# Fitting a helical minibinder to a MarR family regulator

A protein surface that mixes nonpolar and charged side chains poses two chemical problems at once. A binder has to cover the nonpolar groups, and it has to offer partners to any polar groups that it takes away from water. The target here, a MarR family DNA-binding transcriptional regulator from Actinomycetes, presented such a surface.

Target sequence: MADEDELAVANRSGQVSADVASWPTGRLLSVAARVVEKRFEDFLAGCGLTHAGMITLHHLADGPRSQRELAVLCRVTDQTMSRTIEHLERGGHVARSQDRHDRRRTSVKITPAGRRALATVRREERESDVLLGAVEDYDHFRRQLMALIVAVTSAPDD

Starting minibinder, 94 residues: SEEEELSEEEKERYEELIDEARDLMYEIEFLKLRGGDKEEFEELLEELFEVMEKLAINEEAYDEAAGLQIYINYWFDDEEVAKGFMKILKKVES

Predicted starting complex, target first:
Amino acid sequence: MADEDELAVANRSGQVSADVASWPTGRLLSVAARVVEKRFEDFLAGCGLTHAGMITLHHLADGPRSQRELAVLCRVTDQTMSRTIEHLERGGHVARSQDRHDRRRTSVKITPAGRRALATVRREERESDVLLGAVEDYDHFRRQLMALIVAVTSAPDD
Amino acid sequence: SEEEELSEEEKERYEELIDEARDLMYEIEFLKLRGGDKEEFEELLEELFEVMEKLAINEEAYDEAAGLQIYINYWFDDEEVAKGFMKILKKVES
Repeated sequence: MADEDELAVANRSGQVSADVASWPTGRLLSVAARVVEKRFEDFLAGCGLTHAGMITLHHLADGPRSQRELAVLCRVTDQTMSRTIEHLERGGHVARSQDRHDRRRTSVKITPAGRRALATVRREERESDVLLGAVEDYDHFRRQLMALIVAVTSAPDD
Repeated sequence: SEEEELSEEEKERYEELIDEARDLMYEIEFLKLRGGDKEEFEELLEELFEVMEKLAINEEAYDEAAGLQIYINYWFDDEEVAKGFMKILKKVES
């Protein structure tokens, strides 16, 4: 069995170099965006979260909120918000309680497990392990991406 | 085929609709970044609304469509976008 270094070199030489090296830059950008996005979604799923769940936890970071408040913040119906909260509760990320005097008021609070998941996801989104490990100078890479976006979206006459 | 259960072809079609929604989100973002034409923006939003309605009509995909709406509202943070999707959700829920 080839050692890891020989296997890694063979895979790069035989597959990655032949295909990727021949791609125009525009195609490289398109594929890279899809791969990074898919990796982030898979990462969320490994934490028991969707994008919707992550966003809902974000709104709970500073304290409990009612389901109605969350629905307003997420700009969805009460029914839609209730379904998202139910998924988060089944995953252990939030806890619900009802007001003893008004059952229509449901308070939602992030749990310690939910706070840990949110912190982990925020770090991965900000400092993607895929990008950090794949690029030699990540800060420079970021600056070049920002410059490209600005250049191609700017009005030429201004 | 015509069965109510999701066939492999129906699952593939819903994945295509989700991909279409994401492509439209990117096109709309590009337009917003360059300060684009309002008519062009409305046209792309209408396409996005149509894709999301197709997703939301199916009971098996409704929760995915609703969850995607939360993400889209967060992504754009735009009142017109949010109002359009609210109408879709209310229509399907009734």

All structures and binding effects were computed rather than measured, and may be mistaken. Each design was made from, and compared with, the best one so far, called the template.

## Binder helix 3 and its flanks

The first design combined F30I and Y62F. Binder F30, in helix 1, rested on target T153, and binder Y62, in helix 3, lay against target R83. In this variant, the binder's predicted hold on the target was about the same, so the template was kept. I30 only grazed T153, while F62 still lay against R83. The ring at position 62 apparently could make that contact without its hydroxyl.

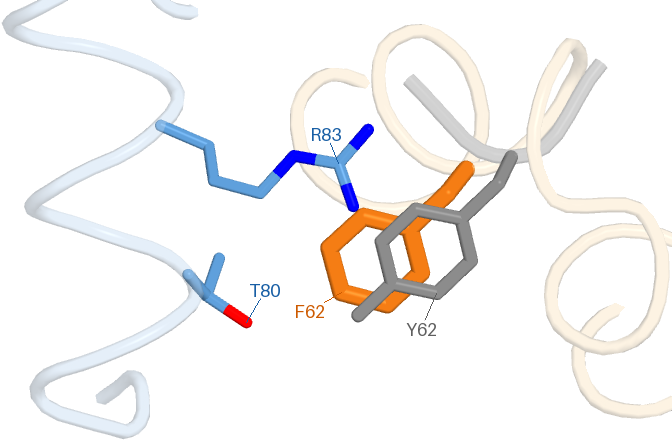
Y62F near target T80 and R83, with the old side chain in gray, the new one in orange and target residues in blue. Each close-up shows one of several predicted models, with close polar atoms joined by dashes; some don't hold up in repeat predictions, and the text doesn't count them.

The next design paired D63L with D78S. Binder D63, in helix 3, formed a salt bridge with target R83, while D78, in a binder loop, brushed target R75. With these mutations, the modelled association seemed to deteriorate, and neither was kept. The binder could not be placed reliably, so its new contacts were unknown. Removing acidic groups near two arginines was a plausible cost.

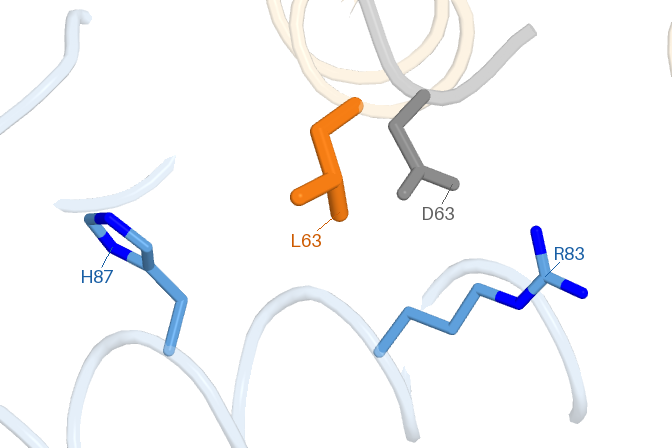
D63L near target R83 and H87.

Y71D replaced a helix 3 tyrosine that leaned on target H51 and I55. Following this mutation, predicted binding was reduced, and the tyrosine stayed. No dependable structure of the complex emerged, but a short, charged aspartate would probably cover the nonpolar I55 poorly and be costly to remove from water.

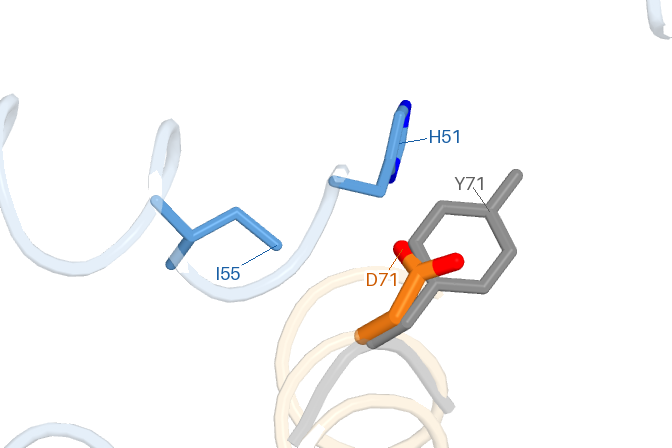
Y71D beside target H51 and I55.

Y62W and Y74V changed two helix 3 tyrosines, which lay against target R83 and I55, respectively. According to the structural model, the pair decreased binding, and it was dropped. The binder's placement was again uncertain. Tryptophan may have been too bulky, or valine too short, but the two effects could not be separated.

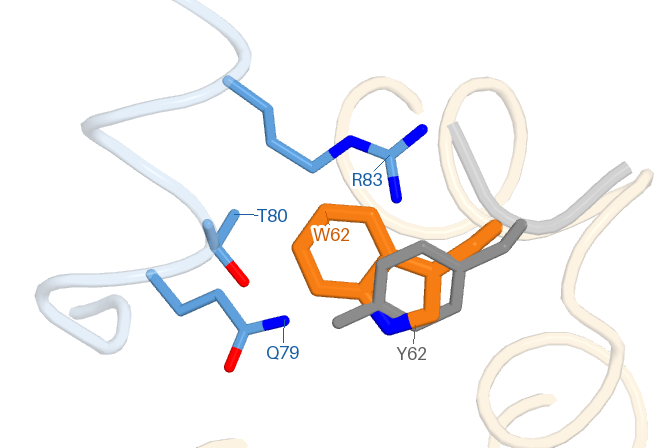
Y62W with target Q79, T80 and R83.

## Around target T153, A52 and V76

L33Y put an aromatic ring in place of a helix 1 leucine that touched target T153. In the L33Y variant, the binder's computed hold was essentially unchanged, and the template stood. The tyrosine reached target I149 as well as T153, so a wider contact did not by itself make a better design.

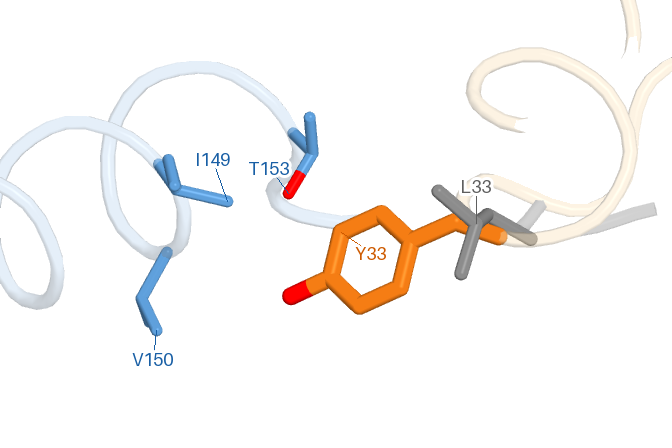
L33Y near target I149, V150 and T153.

G67D added a side chain to helix 3 where glycine had scarcely reached target A52. With G67D, the predicted association seemed to improve greatly, and this design became the template. The aspartate sat against A52 and may have filled a gap. Target H51 and A52 lay at the start of a helix, where exposed backbone NH groups tend to favor a negative charge. Replacing a flexible glycine may also have steadied the binder's own helix.

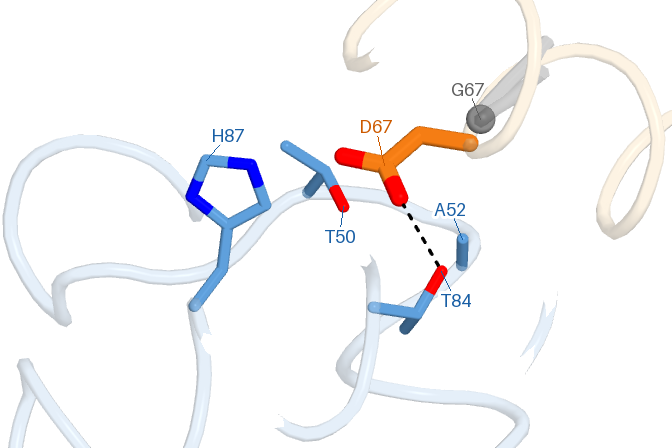
G67D among target T50, A52, T84 and H87.

M86K altered a helix 4 methionine that lay across V76 and T77 in a target loop. Following M86K, modelled binding was reduced, so methionine was retained. The lysine touched only V76, and binder K90 now met T77. The charged tip probably suited this largely nonpolar contact less well than methionine had.

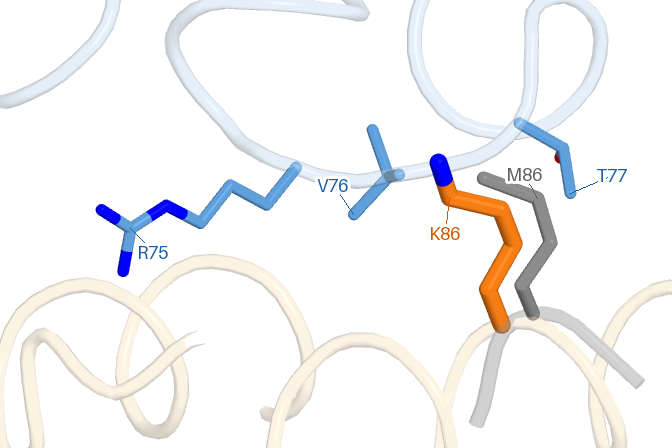
M86K beside target R75, V76 and T77.

F49L and D67G came together. Binder F49, in helix 2, had no lasting contact with the target, while binder D67 sat against target A52. According to the model, the pair decreased binding sharply, and it was discarded. L49 stayed off the interface, G67 hardly reached A52, and binder E93 lost its hydrogen bond to target T80. Undoing G67D probably explained much of the loss, although F49L could also have disturbed the binder's fold.

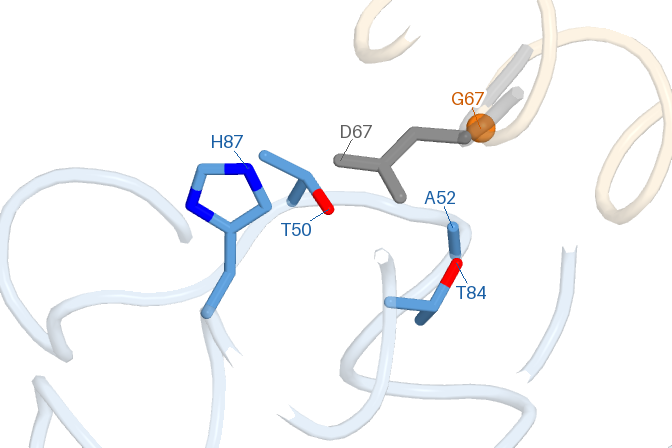
D67G with target T50, A52, T84 and H87.

D67N and E93Q turned two binder acids into amides. D67 touched target A52, while E93, in helix 4, hydrogen-bonded to target T77 and T80 and rested on T77 and Q79. In this variant, the predicted hold was weaker, and both acids stayed.

Binder N67 touched target T50 and A52 and hydrogen-bonded to T50 and the backbone of H51 and A52. Binder Q93 kept its hydrogen bonds and the Q79 contact, but no longer rested on T77. Elsewhere, binder F30 and L89 lost contact with target T153 and V76, respectively. The new hydrogen bonds apparently did not repay the lost charges or packing, though neither mutation could be blamed alone.

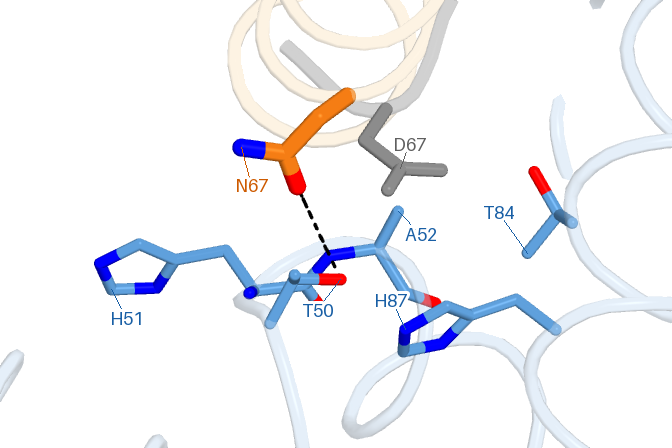
D67N among target T50, H51, A52, T84 and H87.

## Opposite target R83 and R75

D63L was then made alone, at the binder aspartate that paired with target R83. With D63L, the computed association seemed to deteriorate, and the mutation was set aside. Leucine only skimmed target R83 and H87. It could not offset the arginine's charge, so the missing salt bridge was the likely cause, in keeping with the earlier double mutant.

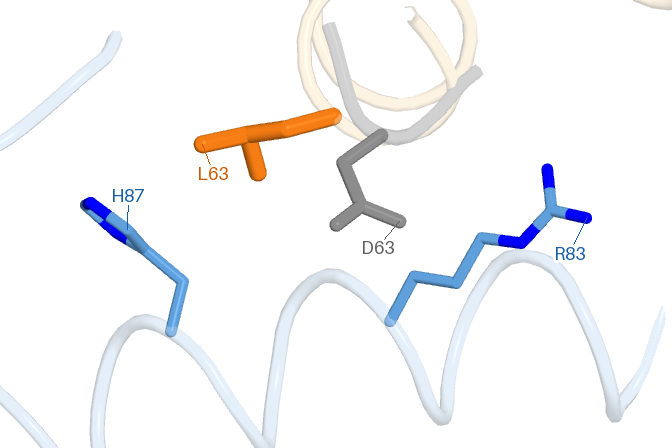
D63L beside target R83 and H87.

D77G removed a side chain in a binder loop that formed a salt bridge with target R75. Following D77G, predicted binding was reduced, and the template kept D77. Glycine made no persistent contact with the target. The lost charge pair probably mattered, and a more flexible loop may have added to the cost.

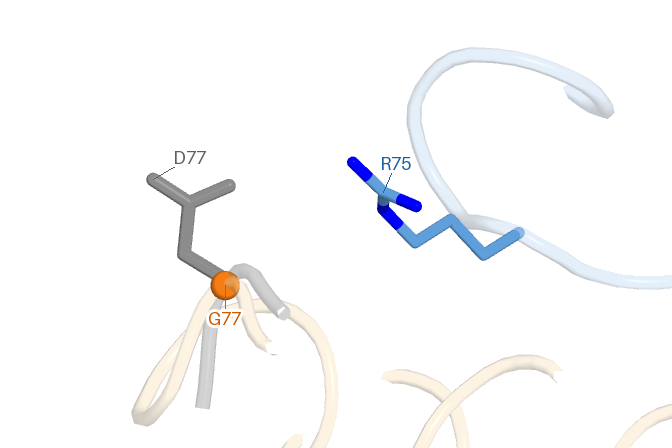
D77G near target R75.

## The margins of the interface and beyond

Q69V and W75M both fell in binder helix 3. Q69 lightly touched target V76, and W75 had no regular target contact. According to the structural model, the pair increased binding greatly, and it joined D67 in the new template. V69 still only grazed V76, M75 remained off the interface, and binder I70 lost its contact with target T84. These contacts did not explain the gain. Altered packing within the binder was one possibility, and neither mutation could be credited separately.

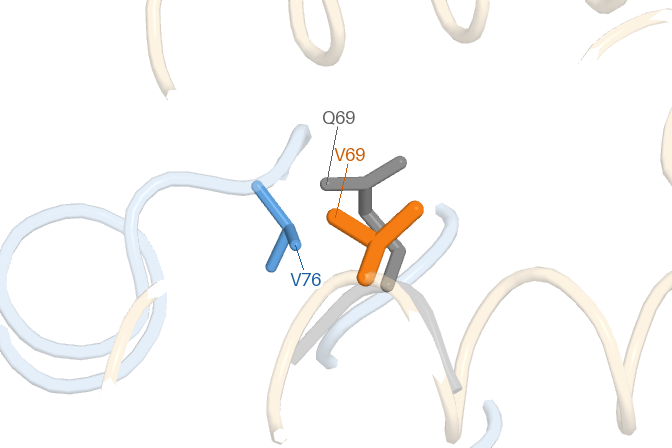
Q69V beside target V76.

Y14V shortened a helix 1 residue that made no consistent contact with the target. In the Y14V variant, the binder's expected hold was about the same, and the mutation was not adopted. Valine also stayed clear of the target, which probably explained the indifference.

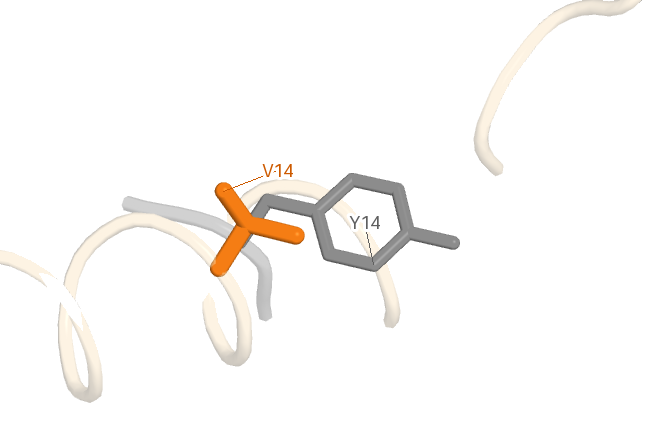
Y14V, with no target residue near enough to be drawn.

E79D shortened a helix 4 acid that brushed target R75. With E79D, the modelled association seemed to hold, and the template was unchanged. The aspartate formed a salt bridge with R75. That arginine already had binder D77 as a partner, so a second acid may have had little to add.

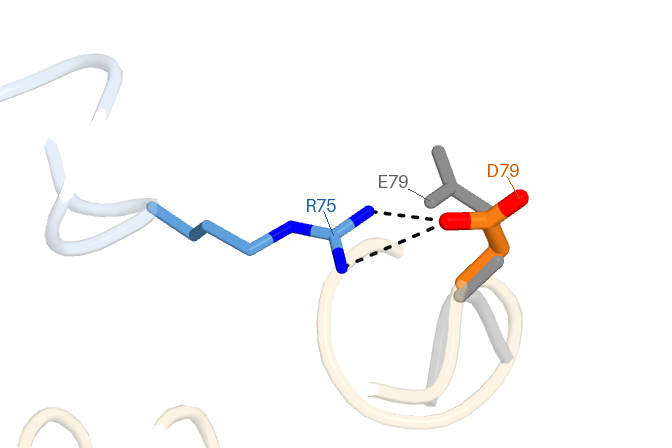
E79D near target R75.

## The contact faces of binder helices 1 and 3

Y26A and Y74L replaced two binder tyrosines. Y26 hydrogen-bonded to target E37, and Y74 lay on target I55. Following these mutations, computed binding was reduced, and neither was carried forward. A26 no longer engaged the target, whereas L74 still met I55. The lost hydrogen bond was a plausible cause, but leucine may also have covered I55 less well.

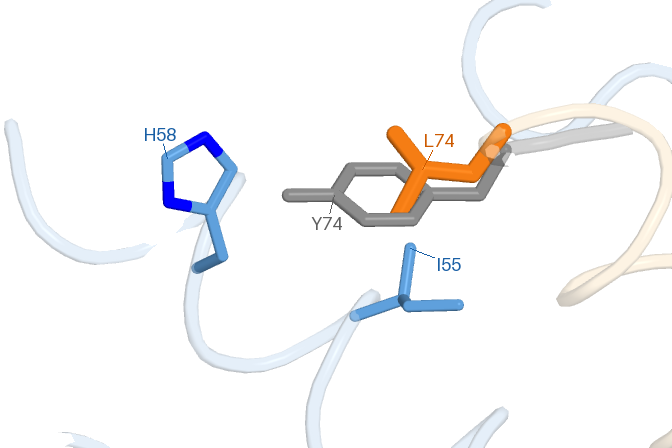
Y74L with target I55 and H58.

D67G, now on its own, removed the binder side chain that sat against target A52. According to the model, it decreased binding, so D67 remained. Glycine made only marginal contact with A52, although binder V69 settled onto target V76. This supported a contribution from the aspartate itself, even with V69 and M75 present.

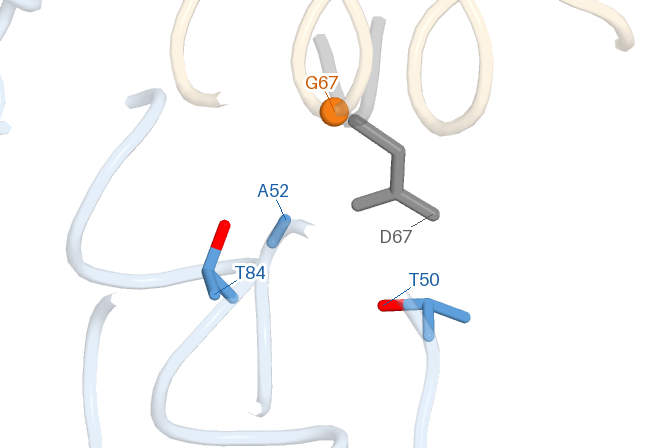
D67G near target T50, A52 and T84.

R22K exchanged one basic residue for another in helix 1, where arginine formed a salt bridge with target E41. In the R22K variant, the predicted hold was essentially unchanged, and the template kept arginine. Lysine touched target E37 and formed salt bridges with both E37 and E41, while binder N73 stopped packing against target R75. Either positive side chain appeared to suit this acidic patch.

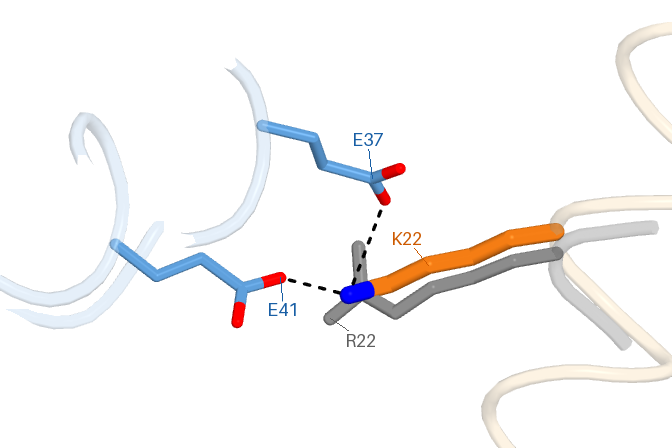
R22K beside target E37 and E41.

## The whole interface

The best design carried G67D, Q69V and W75M. It was predicted to bind far better than the starting design, and its interface was modelled with confidence.

Final sequence: SEEEELSEEEKERYEELIDEARDLMYEIEFLKLRGGDKEEFEELLEELFEVMEKLAINEEAYDEAADLVIYINYMFDDEEVAKGFMKILKKVES

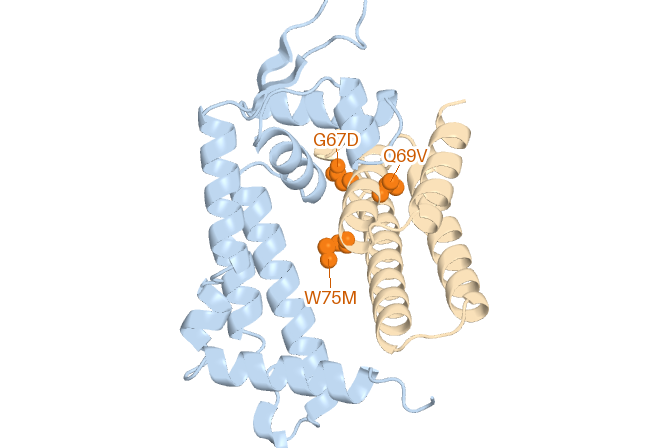
The final complex, with the target in pale blue, the binder in pale orange and side chains that differ from the start as orange spheres.

The predictions favored a binder whose helix 3 covered target H51, A52, I55, C74 and V76 with nonpolar and aromatic side chains, here I70, Y71 and Y74. They favored aspartate at binder position 67, against target A52, and at positions 63 and 77, opposite target R83 and R75. Binder V69 and M75 were favored as a pair, for reasons the contacts left unclear.

Along the target loop, binder N73 hydrogen-bonded to the backbone, binder M86 and L89 supplied nonpolar contact, and binder E93 hydrogen-bonded to target T77 and T80. Binder helix 1 offered a positive charge at position 22 and a hydrogen bond from Y26 to the target's acidic patch, and it tolerated other bulky residues at positions 30 and 33.

The predictions disfavored glycine at binder positions 67 and 77, leucine at 63, and charged residues in the packing contacts, namely aspartate at 71 and lysine at 86. They also disfavored Y62W with Y74V, Y26A with Y74L, and D67N with E93Q, although these were tested only as pairs.